# Molecular recognition of a DUF4406 domain-containing protein by a nanobody

The target was a DUF4406 domain-containing protein with this sequence: MNIYISGPIEGVDNYREKFERAKRIIEKGENKVINPAGLDLYGLTREQILNLDLVLLNLCDTIYMLKGWESSCGANREFGYALAKGMDIMFERDE

The starting nanobody (VHH), numbered sequentially along its chain, was: DVQLVESGGGLVQPGGSLRLSCAASESIESIIVLAWYRQGPGEQRELVAVIISDGGAIYADSVKGRFTISRDNAKNMVYLLMSNLRPEDTAVYYCNRLFTDPWGQGTQVTVSS

The two are predicted to dock like this:
Amino acid sequence: MNIYISGPIEGVDNYREKFERAKRIIEKGENKVINPAGLDLYGLTREQILNLDLVLLNLCDTIYMLKGWESSCGANREFGYALAKGMDIMFERDE
Amino acid sequence: DVQLVESGGGLVQPGGSLRLSCAASESIESIIVLAWYRQGPGEQRELVAVIISDGGAIYADSVKGRFTISRDNAKNMVYLLMSNLRPEDTAVYYCNRLFTDPWGQGTQVTVSS
């Protein structure tokens, strides 16, 4: 599976840690994981970053939604795209 | 691990052109995203261009219309064609995958009259 991680970034102090932890959990077997929070995107505009994220998402068959995604505009946009494309949807679970 | 080695830098006059090359140690066909970065003197490293496995490309606003990123999967090469170069393009240029931390030595581009 090609899995895209989606979740809140803006206003979340430890978002990089949350995305990386999720990657380690779901990166098993032959799964390929795209962690957009691990990208060094300095130099791109917000619009360019959003477009890149959609291109990366379009290369995936599965989206993995982190806790708190419901309050994130970026994550909701990615979720809506995934629904429209018919992608498999996974949700981060409570421990 | 895929190793990426940058080359093709040099001294060039303003308005000039250079083509940077990035040679991979193994097949890049399965690598979804490849990119060029640059770091000027005393500056933070910045993303310059991204190329996706389907051939799509995205550019920083500072280089849009002047730089072209491409990939040749058969030769395991990524290229950055730089045109209409300006002094502010002076930097060490790096090729990398977006999801890896190890950086190569880069290739120096100096634009000076």

All structures and binding outcomes were predicted by computation, and none was measured.

## Candidate 1: Ile32Leu and Tyr59Pro

The Ile32Leu/Tyr59Pro variant was predicted to be a weaker binder than its parent, the starting design. In the parent, Ile32 of CDR1 packed against target Ile34 and Leu59, while the backbone of Tyr59 in CDR2 hydrogen-bonded to target Gln48. The variant could not be placed reliably on the target. Proline lacks an amide hydrogen and restricts the backbone, so it may have disturbed that bond, although either mutation could have been responsible.

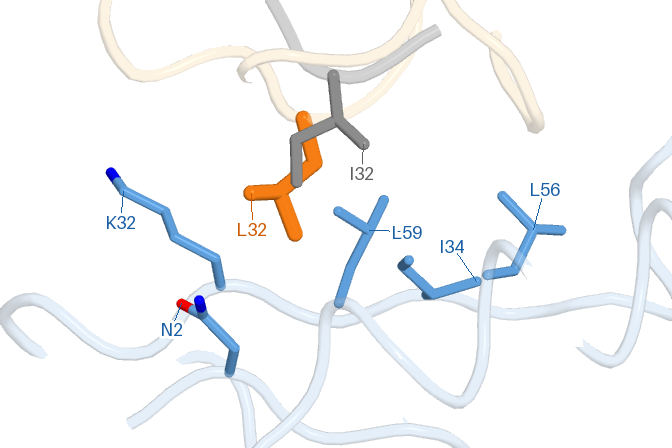
Ile32Leu is shown with the old side chain in gray, the new one in orange, and target residues including Ile34 and Leu59 in blue. The close-ups each come from a single predicted structure, whose polar contacts are dashed; the text follows the consensus of the predictions, so the two can differ.

## Candidate 2: Val50Tyr

With Val50Tyr, predicted binding weakened. Val50 of CDR2 had rested against Leu52 in a target helix, and no dependable binding mode emerged after its replacement. A phenol ring was probably too large for the space that valine had occupied.

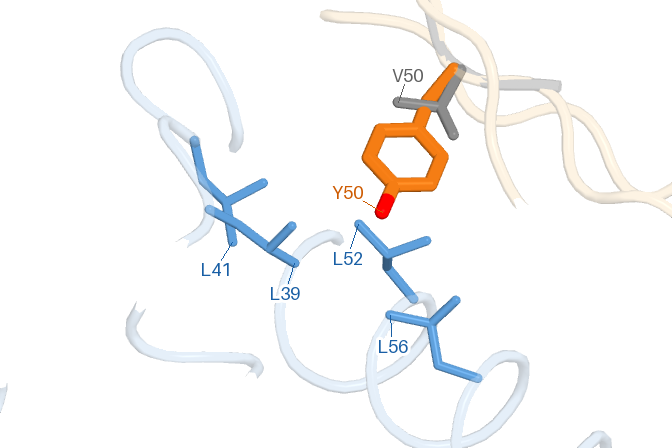
Val50Tyr is overlaid on the parent's pose, near target Leu39, Leu41, Leu52 and Leu56.

## Candidate 3: Ser30Tyr and Leu98Phe

Carrying Ser30Tyr and Leu98Phe, the binder formed a weaker modelled interaction than the parent did. Ser30 of CDR1 had only grazed target Lys32, whereas Leu98 of CDR3 had packed against target Leu39. Either new aromatic ring may have crowded the interface, but the complex was too uncertain to show this.

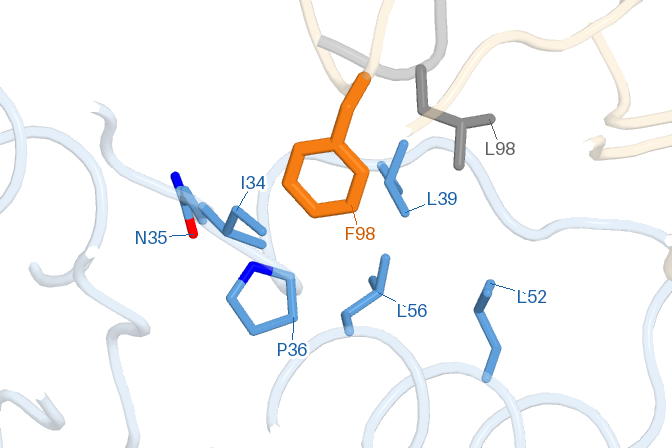
Leu98Phe is shown with target residues including Ile34, Pro36 and Leu39.

## Candidate 4: Ile58Asn and Tyr59Phe

Computed binding under Ile58Asn and Tyr59Phe was impaired. In the parent's CDR2, Ile58 lay against target Leu52 and the Tyr59 backbone bonded to target Gln48; the variant had no well-defined placement. Phenylalanine offers the same backbone groups as tyrosine, so a polar asparagine facing leucine was the likelier cause, though it was not tested alone.

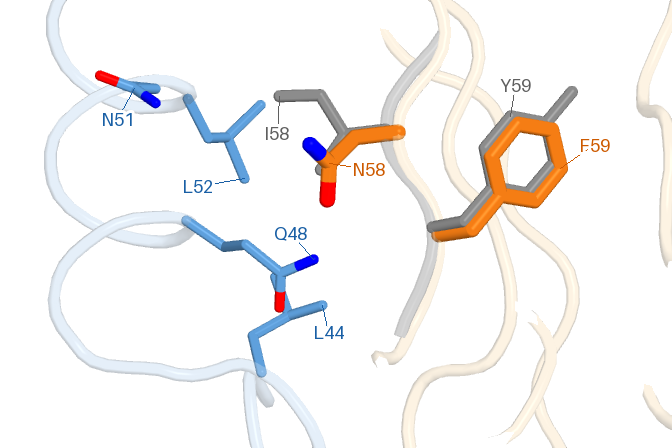
Ile58Asn and Tyr59Phe are overlaid on the parent's pose, with target Leu44, Gln48, Asn51 and Leu52.

## Candidate 5: Val50Ile and Ile52Leu

The predicted effect of Val50Ile and Ile52Leu was to weaken binding. Binder Val50 had contacted target Leu52, and its CDR2 neighbor Ile52 had contacted target Val55 and Leu59. Both mutations conserved hydrophobicity, yet the variant's orientation became uncertain, suggesting that this helical surface was also sensitive to side-chain shape.

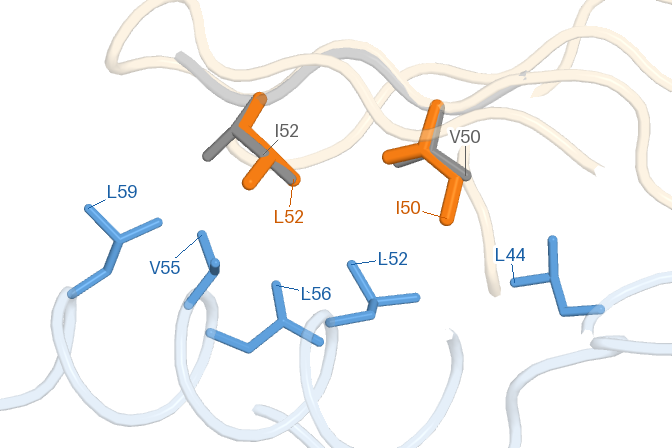
Val50Ile and Ile52Leu are overlaid on the parent's pose, near target Leu52, Val55, Leu56 and Leu59.

## Candidate 6: Val50Tyr and Ser53Gly

Relative to the parent, Val50Tyr with Ser53Gly was predicted to disfavor complex formation. Tyrosine again replaced the valine facing target Leu52, while glycine removed a CDR2 side chain that had only brushed target Leu59. No reliable complex resulted, so any added loop flexibility apparently did not compensate for the ring.

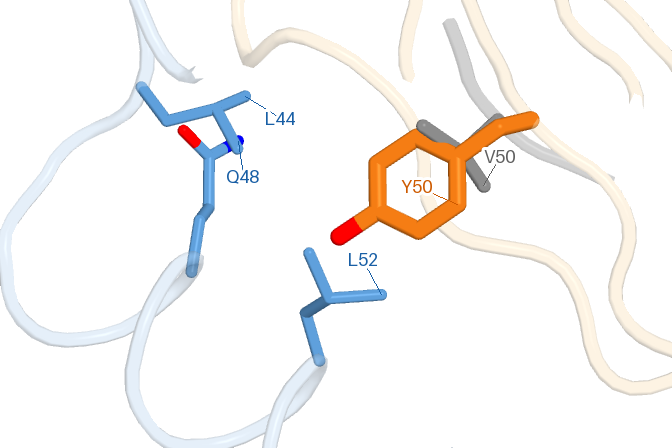
Val50Tyr is shown with target Leu44, Gln48 and Leu52.

## Candidate 7: Ser53Ile and Phe99Asp

The Ser53Ile/Phe99Asp variant was predicted to be a stronger binder than the parent. Binder Ile53 packed against target Leu59, which serine had hardly reached. In CDR3, Asp99 gave up phenylalanine's contacts with target Ile34, Asn35 and Leu39 and merely skimmed target Lys23. Packing also lapsed between binder Val33 and target Leu56, and between binder Ile52 and target Leu59.

The new aliphatic contact may have outweighed these losses, perhaps helped by a negative charge near lysine, but the contributions could not be separated. This candidate became the parent.

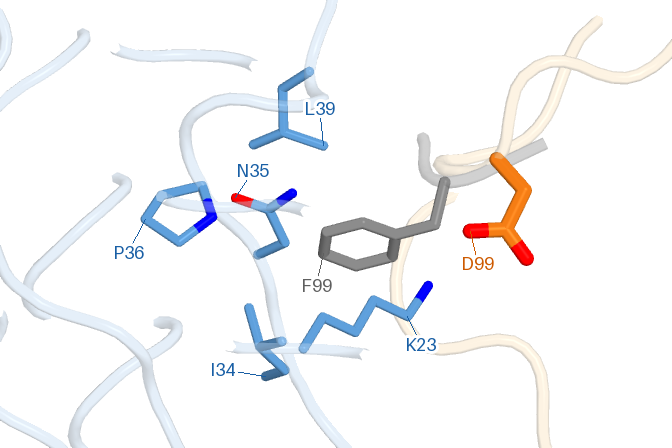
Phe99Asp is shown with target Lys23, Ile34, Asn35, Pro36 and Leu39.

## Candidate 8: Ile53Phe and Ile58Phe

With Ile53Phe and Ile58Phe, predicted binding weakened sharply. Binder Ile53 had covered target Leu59, and binder Ile58 had lain against target Leu44 and Leu52. The variant could not be positioned with confidence. Broad, rigid rings may have fitted these leucines less well than branched aliphatic chains, at either position or both.

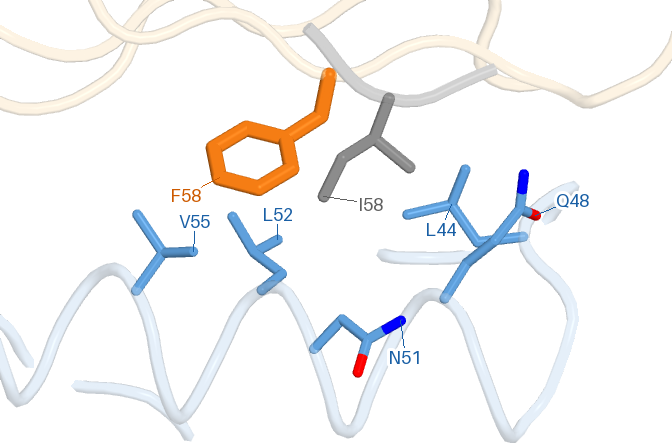
Ile58Phe is shown with target residues including Leu44, Gln48 and Leu52.

## Candidate 9: Val33Leu and Gly56Thr

Carrying Val33Leu and Gly56Thr, the binder formed a stronger modelled interaction than the parent did. In CDR1, Val33 had scarcely met target Leu56, whereas the longer leucine packed against both Leu39 and Leu56 of the target. In CDR2, Gly56 had made no lasting contact, whereas threonine engaged target Val55. Both mutations plausibly buried more nonpolar surface, although binder Leu98 stopped packing against target Leu39. The pair was carried forward.

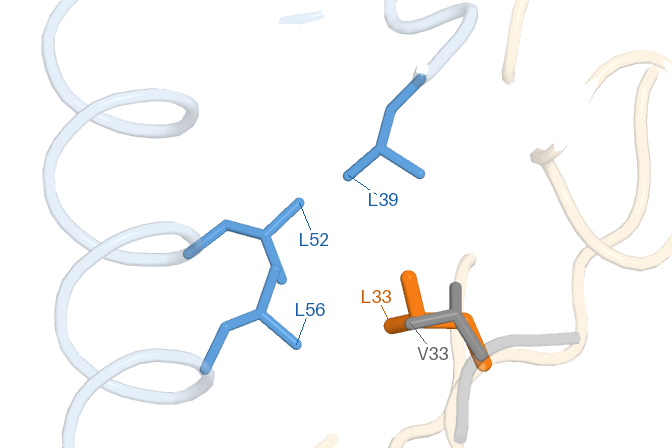
Val33Leu is shown with target Leu39, Leu52 and Leu56.

## Candidate 10: Asp54Trp and Leu98Asn

Computed binding under Asp54Trp and Leu98Asn was severely impaired. Asp54 of CDR2 had lightly touched target Val55 and Leu59, and binder Leu98 had shared a backbone hydrogen bond with target Asp40. The new contacts could not be established. Tryptophan might have crowded the helix, or asparagine might have competed for backbone hydrogen bonds.

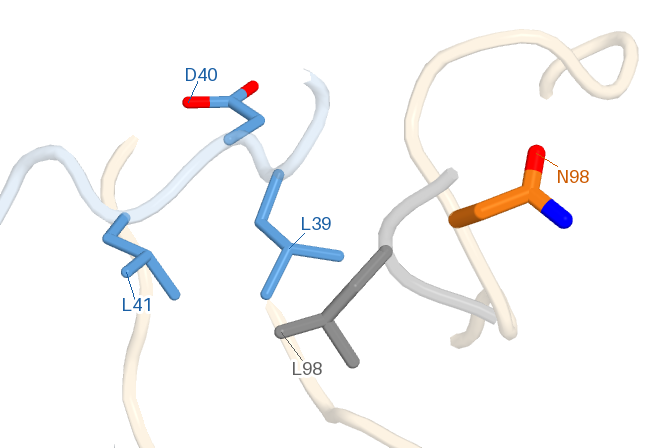
Leu98Asn is overlaid on the parent's pose, beside target Leu39, Asp40 and Leu41.

## Candidate 11: Leu33His and Ile52Gly

The predicted effect of Leu33His and Ile52Gly was to weaken binding greatly. Binder Leu33 had engaged target Leu39 and Leu56, and binder Ile52 had engaged target Leu52 and Val55. No trustworthy arrangement was found for the variant. Introducing a polar ring while deleting a branched side chain probably left this hydrophobic patch poorly matched.

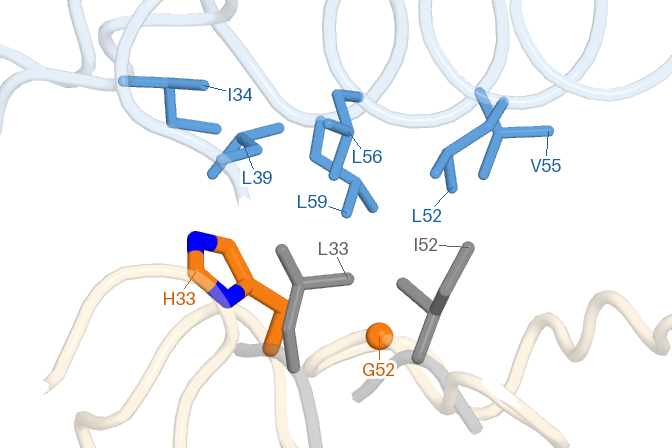
Leu33His and Ile52Gly are shown with target residues including Leu39, Leu52, Val55 and Leu56.

## Candidate 12: Tyr59Leu

Relative to the parent, Tyr59Leu was predicted to leave complex formation essentially unaffected. The hydrogen bond to target Gln48 came from the binder's backbone, and leucine retained it. The aromatic ring therefore seemed dispensable, but the mutation offered no clear gain and was not kept.

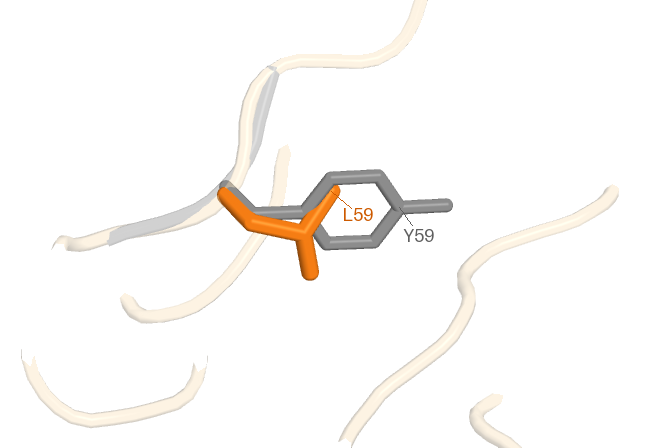
Tyr59Leu is shown alone, with no target residue near enough to be drawn.

## Candidate 13: Ile53Tyr

The Ile53Tyr variant was predicted to be a weaker binder than the parent. Tyrosine still packed against target Leu59, but binder Thr56 lost its contact with target Val55. Accommodating the ring may have shifted CDR2, preserving the local contact at a neighbor's expense.

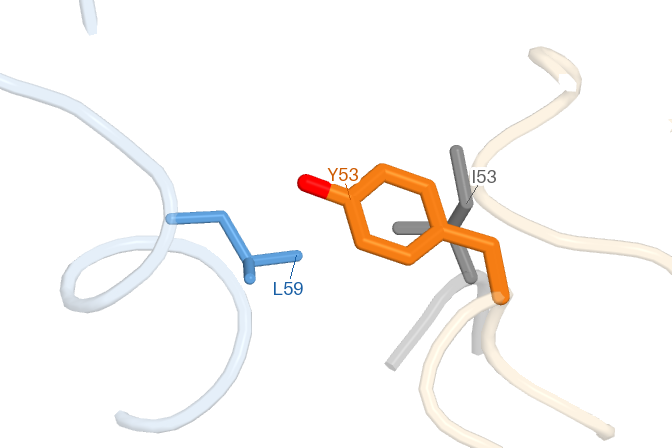
Ile53Tyr is shown beside target Leu59.

## Candidate 14: Ile52Tyr

With Ile52Tyr, predicted binding weakened markedly. Tyrosine kept isoleucine's contacts with target Leu52 and Val55 and also reached target Leu56, while binder Thr56 no longer packed against target Val55. These changes alone did not explain so large a decline. The ring may have strained the fit or placed its hydroxyl in nonpolar surroundings.

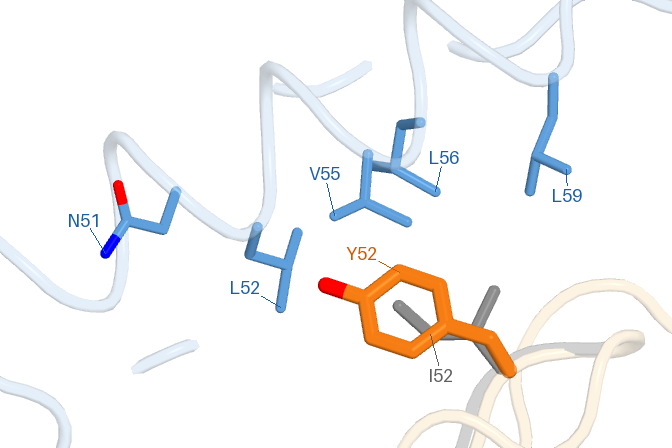
Ile52Tyr is shown with target residues including Leu52, Val55 and Leu56.

## Candidate 15: Ile53Pro and Asp54Ala

Carrying Ile53Pro and Asp54Ala, the binder formed a weaker modelled interaction than the parent did. Proline only brushed target Leu59, where isoleucine had packed, and alanine lost aspartate's faint contact with target Val55 and Leu59. Binder Ile52 also disengaged from target Leu52, as did binder Thr56 from target Val55. Such widespread losses suggested a reshaped CDR2 loop.

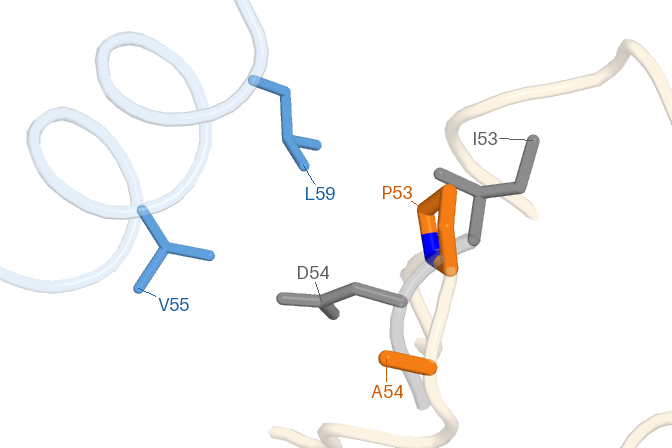
Ile53Pro and Asp54Ala are shown with target Val55 and Leu59.

## Candidate 16: Leu98Gly

Computed binding under Leu98Gly was improved. Glycine preserved the backbone hydrogen bond to target Asp40, and the deleted side chain had already ceased to pack against target Leu39. Elsewhere, binder Ile52 took over from binder Leu33 in contacting target Leu56. Removing bulk or freeing the CDR3 backbone may have let the binder settle more favorably. This candidate became the parent.

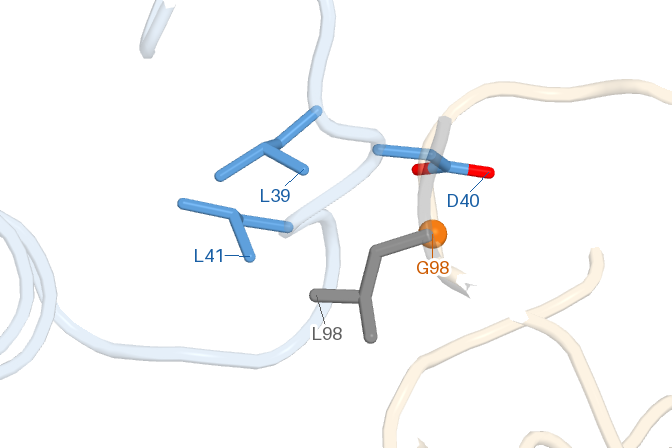
Leu98Gly is shown with target Leu39, Asp40 and Leu41.

## Candidate 17: Tyr59Ser and Gly98Asp

The predicted effect of Tyr59Ser and Gly98Asp was to weaken binding. Serine kept the backbone bond to target Gln48, but aspartate lost the one to target Asp40 and only grazed target Leu39. Binder Ile58 also stopped packing against target Leu44. The missing bond, perhaps with repulsion between the aspartates, was a plausible cause, though serine could have contributed.

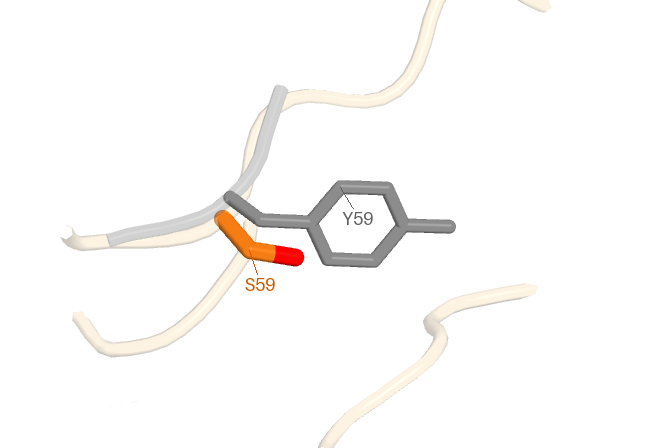
Tyr59Ser is shown with no target residue in drawing range.

## Candidate 18: Ile52Leu and Arg97Asn

Relative to the parent, Ile52Leu with Arg97Asn was predicted to disfavor complex formation. Leucine met target Leu52, Val55 and Leu56 just as isoleucine had, and CDR3 position 97 remained in marginal contact with target Leu39. The contacts thus left the result unexplained; altered branching or the lost positive charge may have mattered.

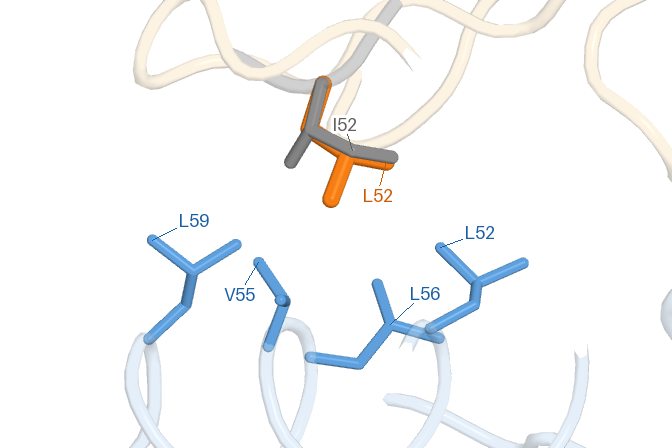
Ile52Leu is shown with target Leu52, Val55, Leu56 and Leu59.

## Candidate 19: Asp54Val and Asp99His

The Asp54Val/Asp99His variant was predicted to be a much weaker binder than the parent. Valine packed against target Leu59, which aspartate had only skimmed, while histidine lost the slight contact of binder Asp99 with target Gly38 and Leu39. Binder Ile52 also disengaged from target Leu56. These modest changes did not account for the size of the decline, which might have reflected a role for either aspartate in charge balance or loop shape.

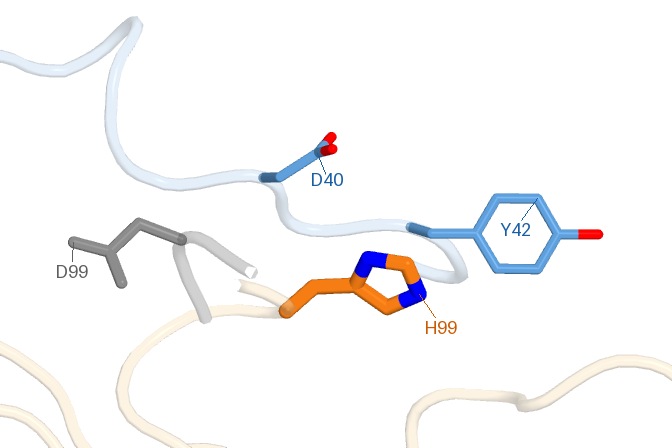
Asp99His is shown with the parent overlaid on the variant's pose, near target Asp40 and Tyr42.

## The resulting design

Candidate 16 was the best overall and was predicted to bind far better than the starting nanobody, in a confidently modelled complex. It carried Val33Leu, Ser53Ile, Gly56Thr, Leu98Gly and Phe99Asp.

Its sequence was: DVQLVESGGGLVQPGGSLRLSCAASESIESIILLAWYRQGPGEQRELVAVIIIDGTAIYADSVKGRFTISRDNAKNMVYLLMSNLRPEDTAVYYCNRGDTDPWGQGTQVTVSS

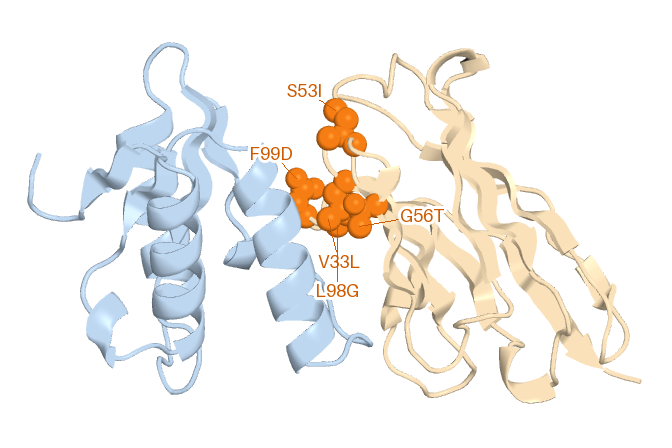
The final complex is shown with the target in pale blue, the binder in pale orange, and side chains that differ from the start as orange spheres.

## What the target asked of a binder

The predictions favored aliphatic side chains of moderate size against the target's leucine-rich surface. Binder Ile52 covered target Leu52, Val55 and Leu56, while binder Ile32 and Ile53 met target Leu59. Binder Leu33 reached target Leu39, binder Thr56 met target Val55, and binder Ile58 spanned target Leu44, Gln48 and Leu52.

Framework and backbone contacts carried the rest. Binder Tyr37 hydrogen-bonded to the backbone of target Asp40, and binder Gln44 and Glu46 lay against target Tyr42. Binder Leu47 shared a backbone bond with that tyrosine and packed against target Leu41 and Leu44. Binder position 98 bonded to target Asp40 through its backbone and did best as glycine, whereas position 59 bonded to target Gln48 and accepted tyrosine or leucine about equally.

The predictions disfavored tyrosine at binder positions 50, 52 and 53, each tested alone. Paired mutations argued less directly against proline in CDR2, polar replacements at 33 and 58, phenylalanine at 53 and 58, leucine or glycine at 52, and removal of the aspartates at 54 and 99. Overall, they favored compact, branched side chains that extended nonpolar packing while leaving the backbone hydrogen bonds intact.